Student: The target is a DUF4476 domain-containing protein from a Gemmatimonadota bacterium.

Target sequence: MLKIGVKLGWNFPAIRDDDLISYAEVCSSDRDRNEMMEVVAPHFEGGFTQWSATRLLWAFTFDSGRLDAVELFQEELQELSEQDRRYILREFSQGSSREKAEELLLR

Starting minibinder sequence: MRLKKLIKVSKEEAKRILKENGIDPEIVDIVASFSKPVIVSFPLPSEGGKERYLHLIRASGKLYIGFFEN

Predicted complex (target, then binder):
Amino acid sequence: MLKIGVKLGWNFPAIRDDDLISYAEVCSSDRDRNEMMEVVAPHFEGGFTQWSATRLLWAFTFDSGRLDAVELFQEELQELSEQDRRYILREFSQGSSREKAEELLLR
Amino acid sequence: MRLKKLIKVSKEEAKRILKENGIDPEIVDIVASFSKPVIVSFPLPSEGGKERYLHLIRASGKLYIGFFEN
Repeated sequence: MLKIGVKLGWNFPAIRDDDLISYAEVCSSDRDRNEMMEVVAPHFEGGFTQWSATRLLWAFTFDSGRLDAVELFQEELQELSEQDRRYILREFSQGSSREKAEELLLR
Repeated sequence: MRLKKLIKVSKEEAKRILKENGIDPEIVDIVASFSKPVIVSFPLPSEGGKERYLHLIRASGKLYIGFFEN
């Protein structure tokens, strides 16, 4: 069963990390970006590199949007090394947003 | 499979693009009527032996079209 949205067709092409970034960048607000990420996430394959995760977070304007993206892709981001996960947390301002992101990625 | 082109489209632009690619443009009205985000994938005729797809996406009341090529 699809997580969000309706999947139609039998041979849905895999969406890669560079594609996710393009989907985020075509949107004009973080609200749109988060909803776009939710509709495409079920088709995402291949995981992130530290760089592509960083670029995805860069596509968002606010930490709240970034945090929602981290929550959505938590399993895939947890596949990165601990060093890489600590590195991408630098994209959050110090404070509650970073603390929440640390809870998702470091524990 | 790689995303080759991704654009935000009006309903009229989406209908033209689907029609140009042999897809029923009334599908745009159906997709636009959904209250939830949706993505629909349509296979396109191969070019140079490469598989091609068109994605029609509705998110946050907006429409997008993406073209994929293998």

All structures and binding effects here are computed predictions, untested by experiment. How does the replacement S60Y fare?

Tutor: Predicted affinity is lower. S60 sits in a binder loop and hydrogen-bonds to D32 and E35 on a target helix. Tyrosine keeps the backbone bond to E35 and lies against both acids, but its side chain bonds to target R31 instead. A short hydroxyl side chain probably suits this acidic pair better, and the starting design remains the running best.

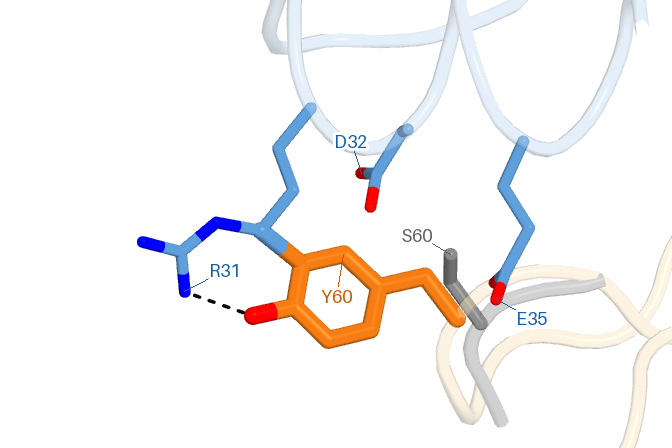
S60Y beside target R31, D32 and E35, with the old side chain gray, the new one orange and the target residues blue. Here and below, any dashes link polar atoms that lie close in one sampled model; the discussion ignores those that don't recur across predictions.

Student: What about F34W, S41H and S60V together?

Tutor: The modelled interaction gets weaker. Binder loop residue F34 rests on target V6, whereas tryptophan finds no lasting partner, and binder V38 loses V6 too. On the second strand, H41 keeps serine's contact with target F12 and adds P13. V60 touches target R31, D32 and E35 and retains the backbone bond, but has no hydroxyl to offer the acids. Either loop replacement could be costly, though this variant cannot separate the three.

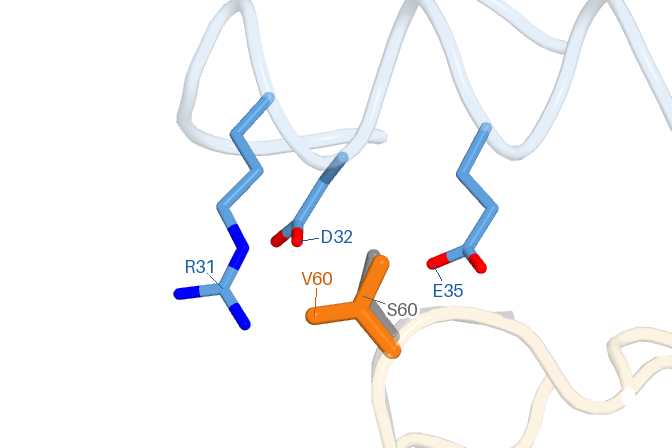
S60V with target R31, D32 and E35.

Student: And a variant with M1T, L3Y and Y53W?

Tutor: It is inferior by the score. Threonine gives up M1's contact with target P13. On the first strand, Y3 lies against target D19 without the backbone hydrogen bond that L3 makes there. W53, on the third strand, reaches target N11 as well as P13. The binder also shifts, gaining a contact with target M36 but dropping others with V6, L8 and S22, so the loss may be spread across the interface.

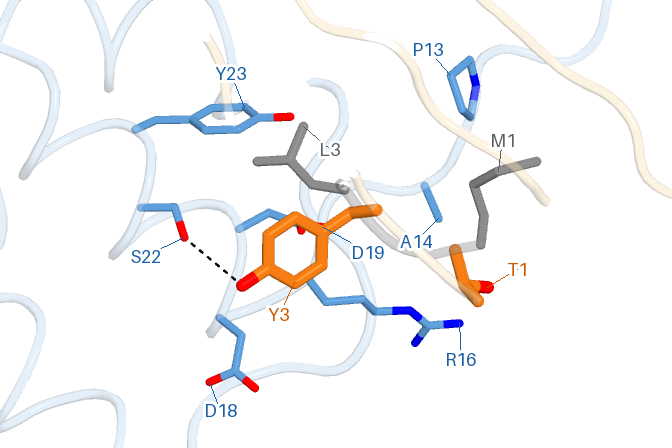
L3Y and M1T near target P13, D19, S22 and Y23.

Student: What does A59V do?

Tutor: The modelled interaction gets much stronger, making this the running best. Alanine on the binder's third strand touches only target E35, while valine reaches D32, E35 and M36. Its two extra methyl groups plausibly fill a gap against the helix, covering methionine and the nonpolar stems of the acids. The gain comes even though binder V40 parts from target L8 and binder S60 sits less snugly against target D32.

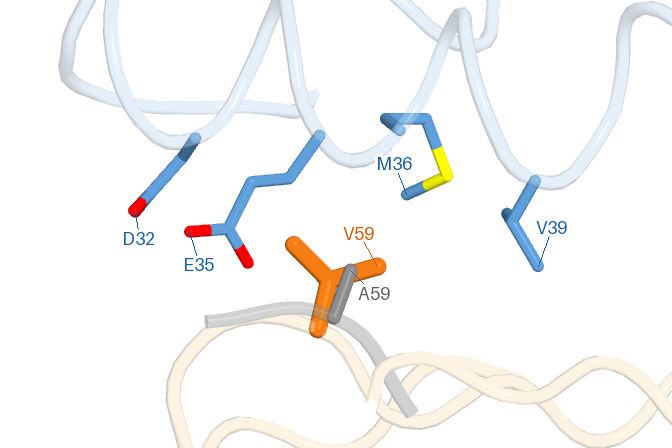
A59V among target D32, E35, M36 and V39.

Student: With V59 carried forward, how does K62R compare?

Tutor: Predicted affinity is lower, so lysine stays. Either side chain forms a salt bridge from the binder's fourth strand to target D32, and binder V40 even regains target L8 in this variant. The contacts don't explain the decline.

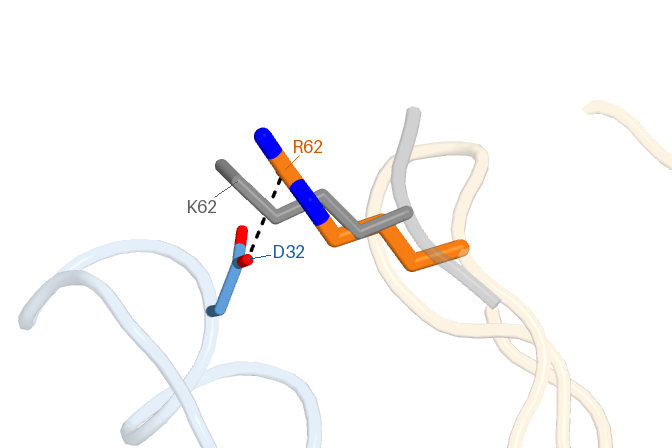
K62R next to target D32.

Student: What happens with R2D, I57A and F68T?

Tutor: That variant is far inferior by the score, and it has no reliable bound arrangement. In the running best, binder R2 forms a salt bridge with target D18, I57 lies against target Y23 and M36, and F68 against target D19 and Y23. Aspartate would put like charges together, while alanine and threonine would strip nonpolar surface from the third and fourth strands. Any of these could contribute.

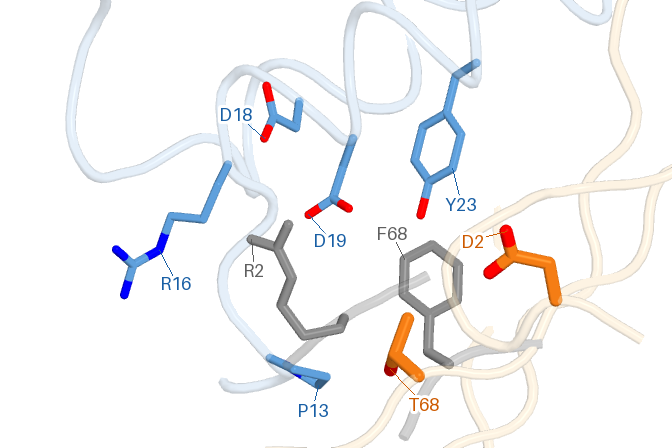
F68T and R2D with target P13, R16, D18, D19 and Y23.

Student: How about I39L with F68Y?

Tutor: Predicted affinity is higher, and both join the running best. On the second strand, L39 keeps isoleucine's contact with target F12 but lets go of target V39. On the fourth, the ring at 68 now lies against target P13 and Y23 instead of D19 and Y23, and gains a hydrogen bond to Y23. Binder L3 also picks up target Y23, while binder H55 loses target F12. The new hydrogen bond is a plausible source of the gain, but the pair is only judged together.

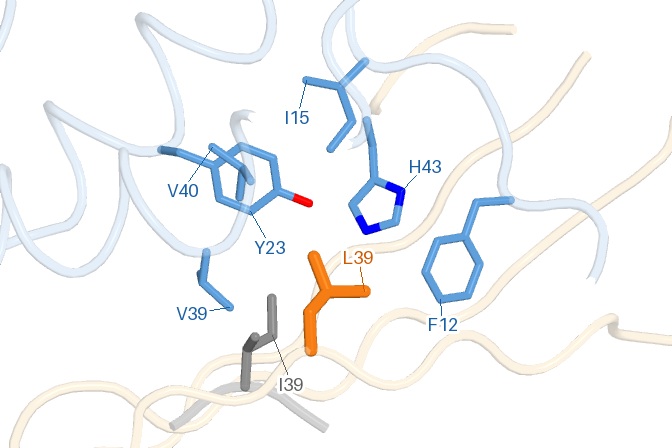
I39L near target F12, Y23, V39 and H43.

Student: What comes of Y53M?

Tutor: Predicted affinity is essentially unchanged, and the running best keeps tyrosine. Both side chains reach from the third strand to P13 in a target loop, which suggests that this contact needs some nonpolar surface but not necessarily a ring.

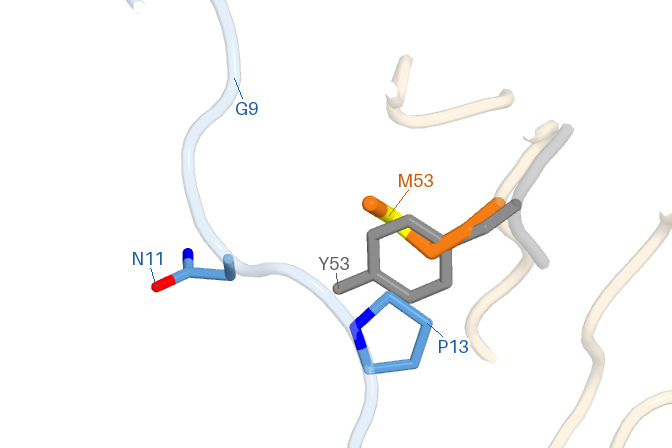
Y53M beside target G9, N11 and P13.

Student: And I57D combined with S60T?

Tutor: The modelled interaction gets much weaker, and the binder can no longer be placed with confidence. Aspartate would bury a charge where I57 meets target Y23 and M36, which is usually costly without an opposite charge nearby. Threonine retains a hydroxyl, but its methyl might disturb the bonds S60 makes to target D32 and E35. Chemistry points more toward I57D, although neither replacement is isolated.

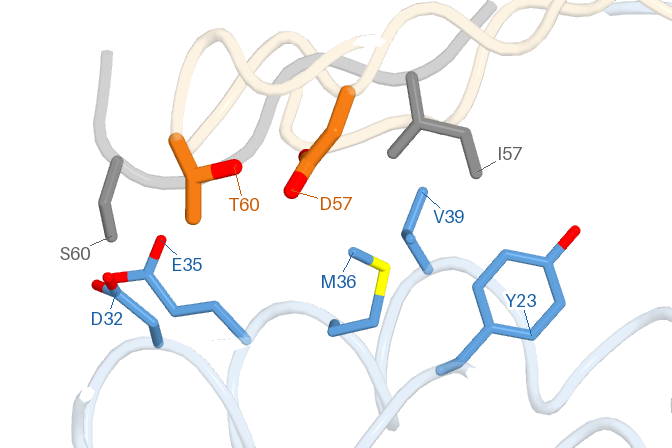
S60T and I57D laid onto the earlier design's pose, with target Y23, D32, E35 and M36.

Student: What do Y53M, H55L and G66A do as a set?

Tutor: They are superior by the score and become part of the running best. M53 now touches target N11 and F12 in addition to P13. Its strand neighbour L55 keeps histidine's contact with target P13 but gives up a hydrogen bond to Y23. On the fourth strand, alanine brings a methyl to target Y23 where glycine has no consistent contact. Binder L3 leaves Y23, while binder Y68 gains packing and a hydrogen bond with target D19. Since Y53M alone is neutral, the gain probably needs one or both of the others, perhaps through a closer nonpolar fit.

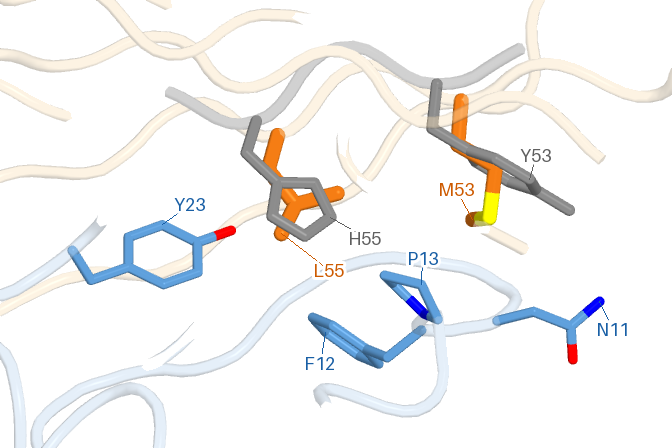
Y53M and H55L with target N11, F12, P13 and Y23.

Student: Suppose the replacements are P37R and V59Y?

Tutor: Predicted affinity is far lower, with no trustworthy model of the complex. Binder loop residue P37 normally rests on target V39, a nonpolar partner ill suited to arginine's charge. Tyrosine may be too large for the space V59 fills against target D32, E35 and M36. Both explanations are inferred from the old contacts alone.

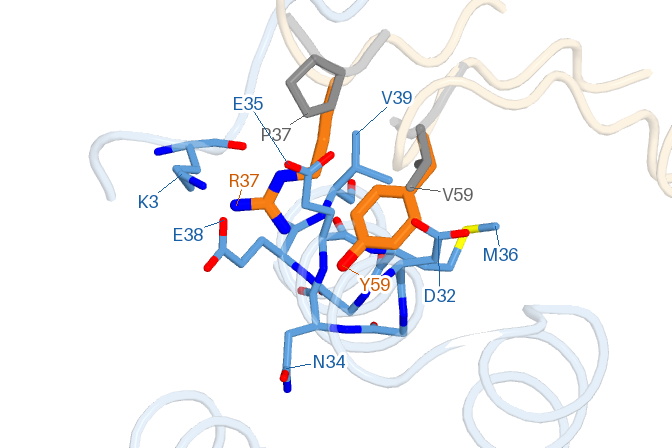
V59Y and P37R laid onto the earlier design's pose, near target D32, E35, M36 and V39.

Student: What is the effect of Y68F?

Tutor: The modelled interaction gets weaker, so Y68 stays. Phenylalanine still touches target P13, but loses the hydrogen bonds to D19 and Y23 along with the packing against D19. Other contacts come and go: binder K8 bonds to target S28, for instance, while binder V59 loses target D32. Because only a hydroxyl is removed, this variant supports the idea that its bonds matter.

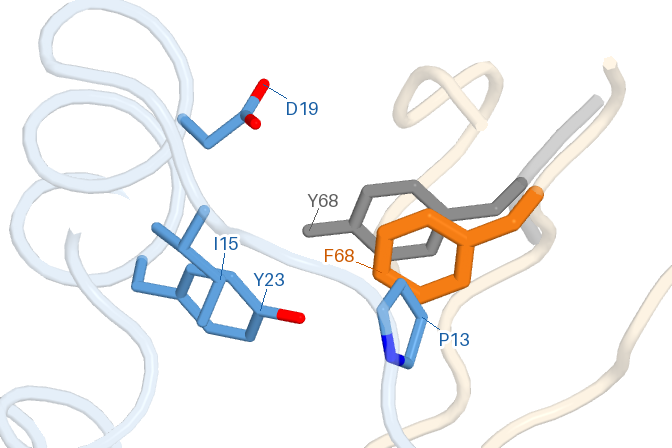
Y68F among target P13, I15, D19 and Y23.

Student: How do I57L, V59T and S60R fare?

Tutor: By the score, they are far inferior to the running best. L57 keeps target M36 but loses Y23. T59 hydrogen-bonds to target E35, yet no longer reaches D32 or M36. R60 trades serine's hydrogen bonds for a salt bridge with target D32, which also brings its positive charge near target R31. Poorer packing and charge repulsion may together outweigh the new polar contacts.

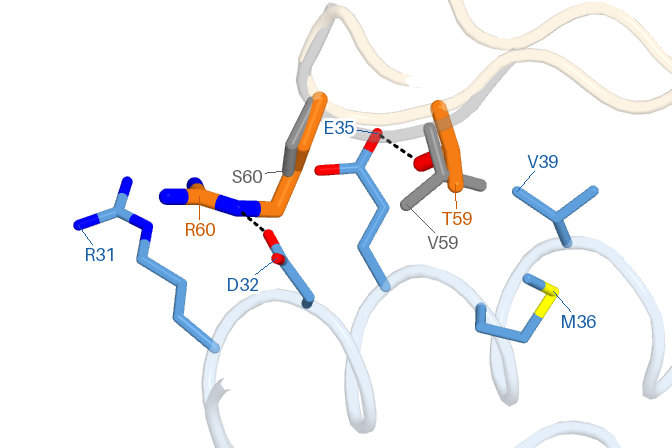
S60R and V59T with target R31, D32, E35 and M36.

Student: What about I7T?

Tutor: Predicted affinity is lower. I7, on the first strand, only grazes target V26, and threonine makes no lasting contact. The binder shifts, however: its M1, L6 and I57 lose target P13, S22 and Y23 respectively, although L6 and Y68 find new partners. Isoleucine may help hold the binder in position, since its direct contact explains little.

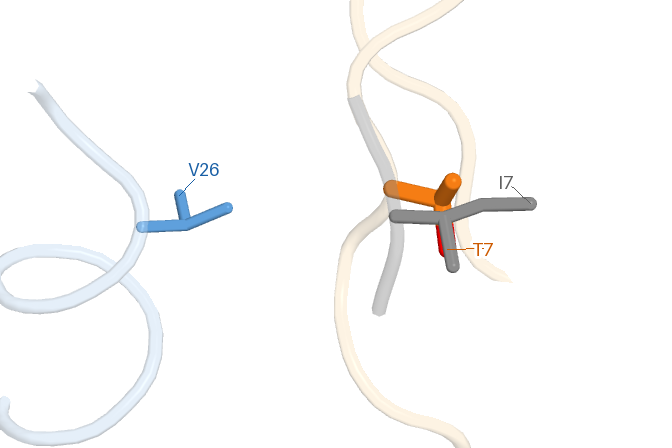
I7T next to target V26.

Student: And L3I together with L39A?

Tutor: The modelled interaction gets much weaker. I3 touches target P13, I15, D19 and Y23, where leucine touches only D19. A39 keeps target F12 but exchanges target H43 for V39. The binder moves, and its M1, L6 and M53 lose target P13, S22 and F12 respectively. Alanine may leave a hollow beside F12, or isoleucine may push the first strand out of place. A residue with more partners does not guarantee a better interface.

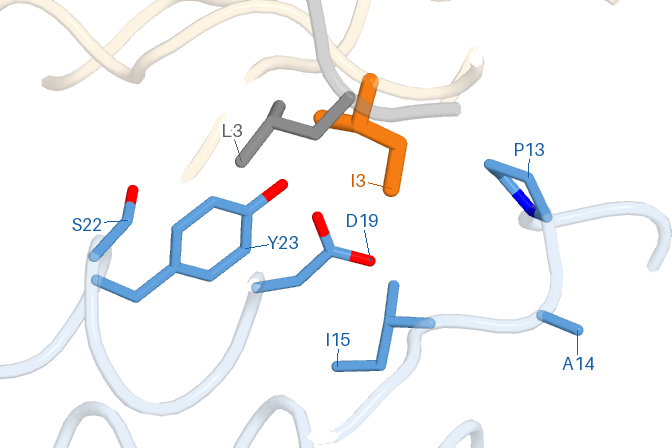
L3I near target P13, I15, D19 and Y23.

Student: What happens with P37V, V40M and I57R?

Tutor: Predicted affinity is far lower, and no dependable binding position emerges. In the running best, binder P37 meets target V39, binder V40 meets target L8, and I57 meets target Y23 and M36. The first two replacements stay nonpolar, though they alter loop rigidity and side-chain length. Arginine at 57 puts a long, charged group into a nonpolar site, making it the likeliest cause, but not a proven one.

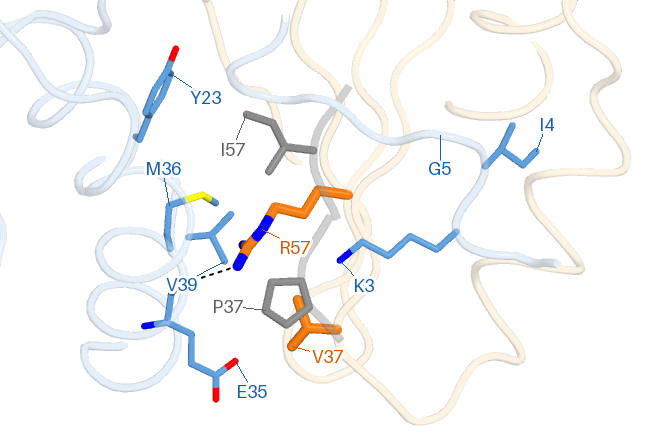
I57R and P37V with target Y23, E35, M36 and V39.

Student: Which design is best overall?

Tutor: The one carrying I39L, Y53M, H55L, A59V, G66A and F68Y, whose predicted affinity is far higher than the start's and whose interface is modelled with confidence.

Final sequence: MRLKKLIKVSKEEAKRILKENGIDPEIVDIVASFSKPVLVSFPLPSEGGKERMLLLIRVSGKLYIAFYEN

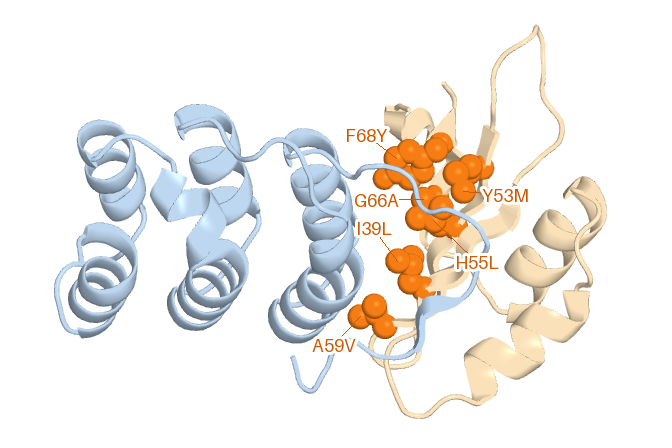
The whole final complex, with the target pale blue, the binder pale orange and the side chains that differ from the start as orange spheres.

Student: What does this target want from a binder?

Tutor: The predictions favor closely fitted nonpolar side chains with a few well-placed polar groups. Against the target helices bearing Y23 and M36, they favor branched residues at binder 57 and 59, with valine at 59 the clearest single gain, and L6, Y64 and A66 packing alongside. Around target F12 and P13, they favor binder L39, M53 and L55, though these, like A66, show a benefit only in combinations. The preferred polar contacts run from binder Y68 to target D19 and Y23, from S60 to target D32 and E35, and from K62 to target D32.

Single replacements argue against removing the hydroxyl at 68, and against tyrosine at 60, arginine at 62 or threonine at 7. Combined replacements suggest, less certainly, avoiding charge or lost bulk at 57, a large or polar residue at 59, and a very small one at 39.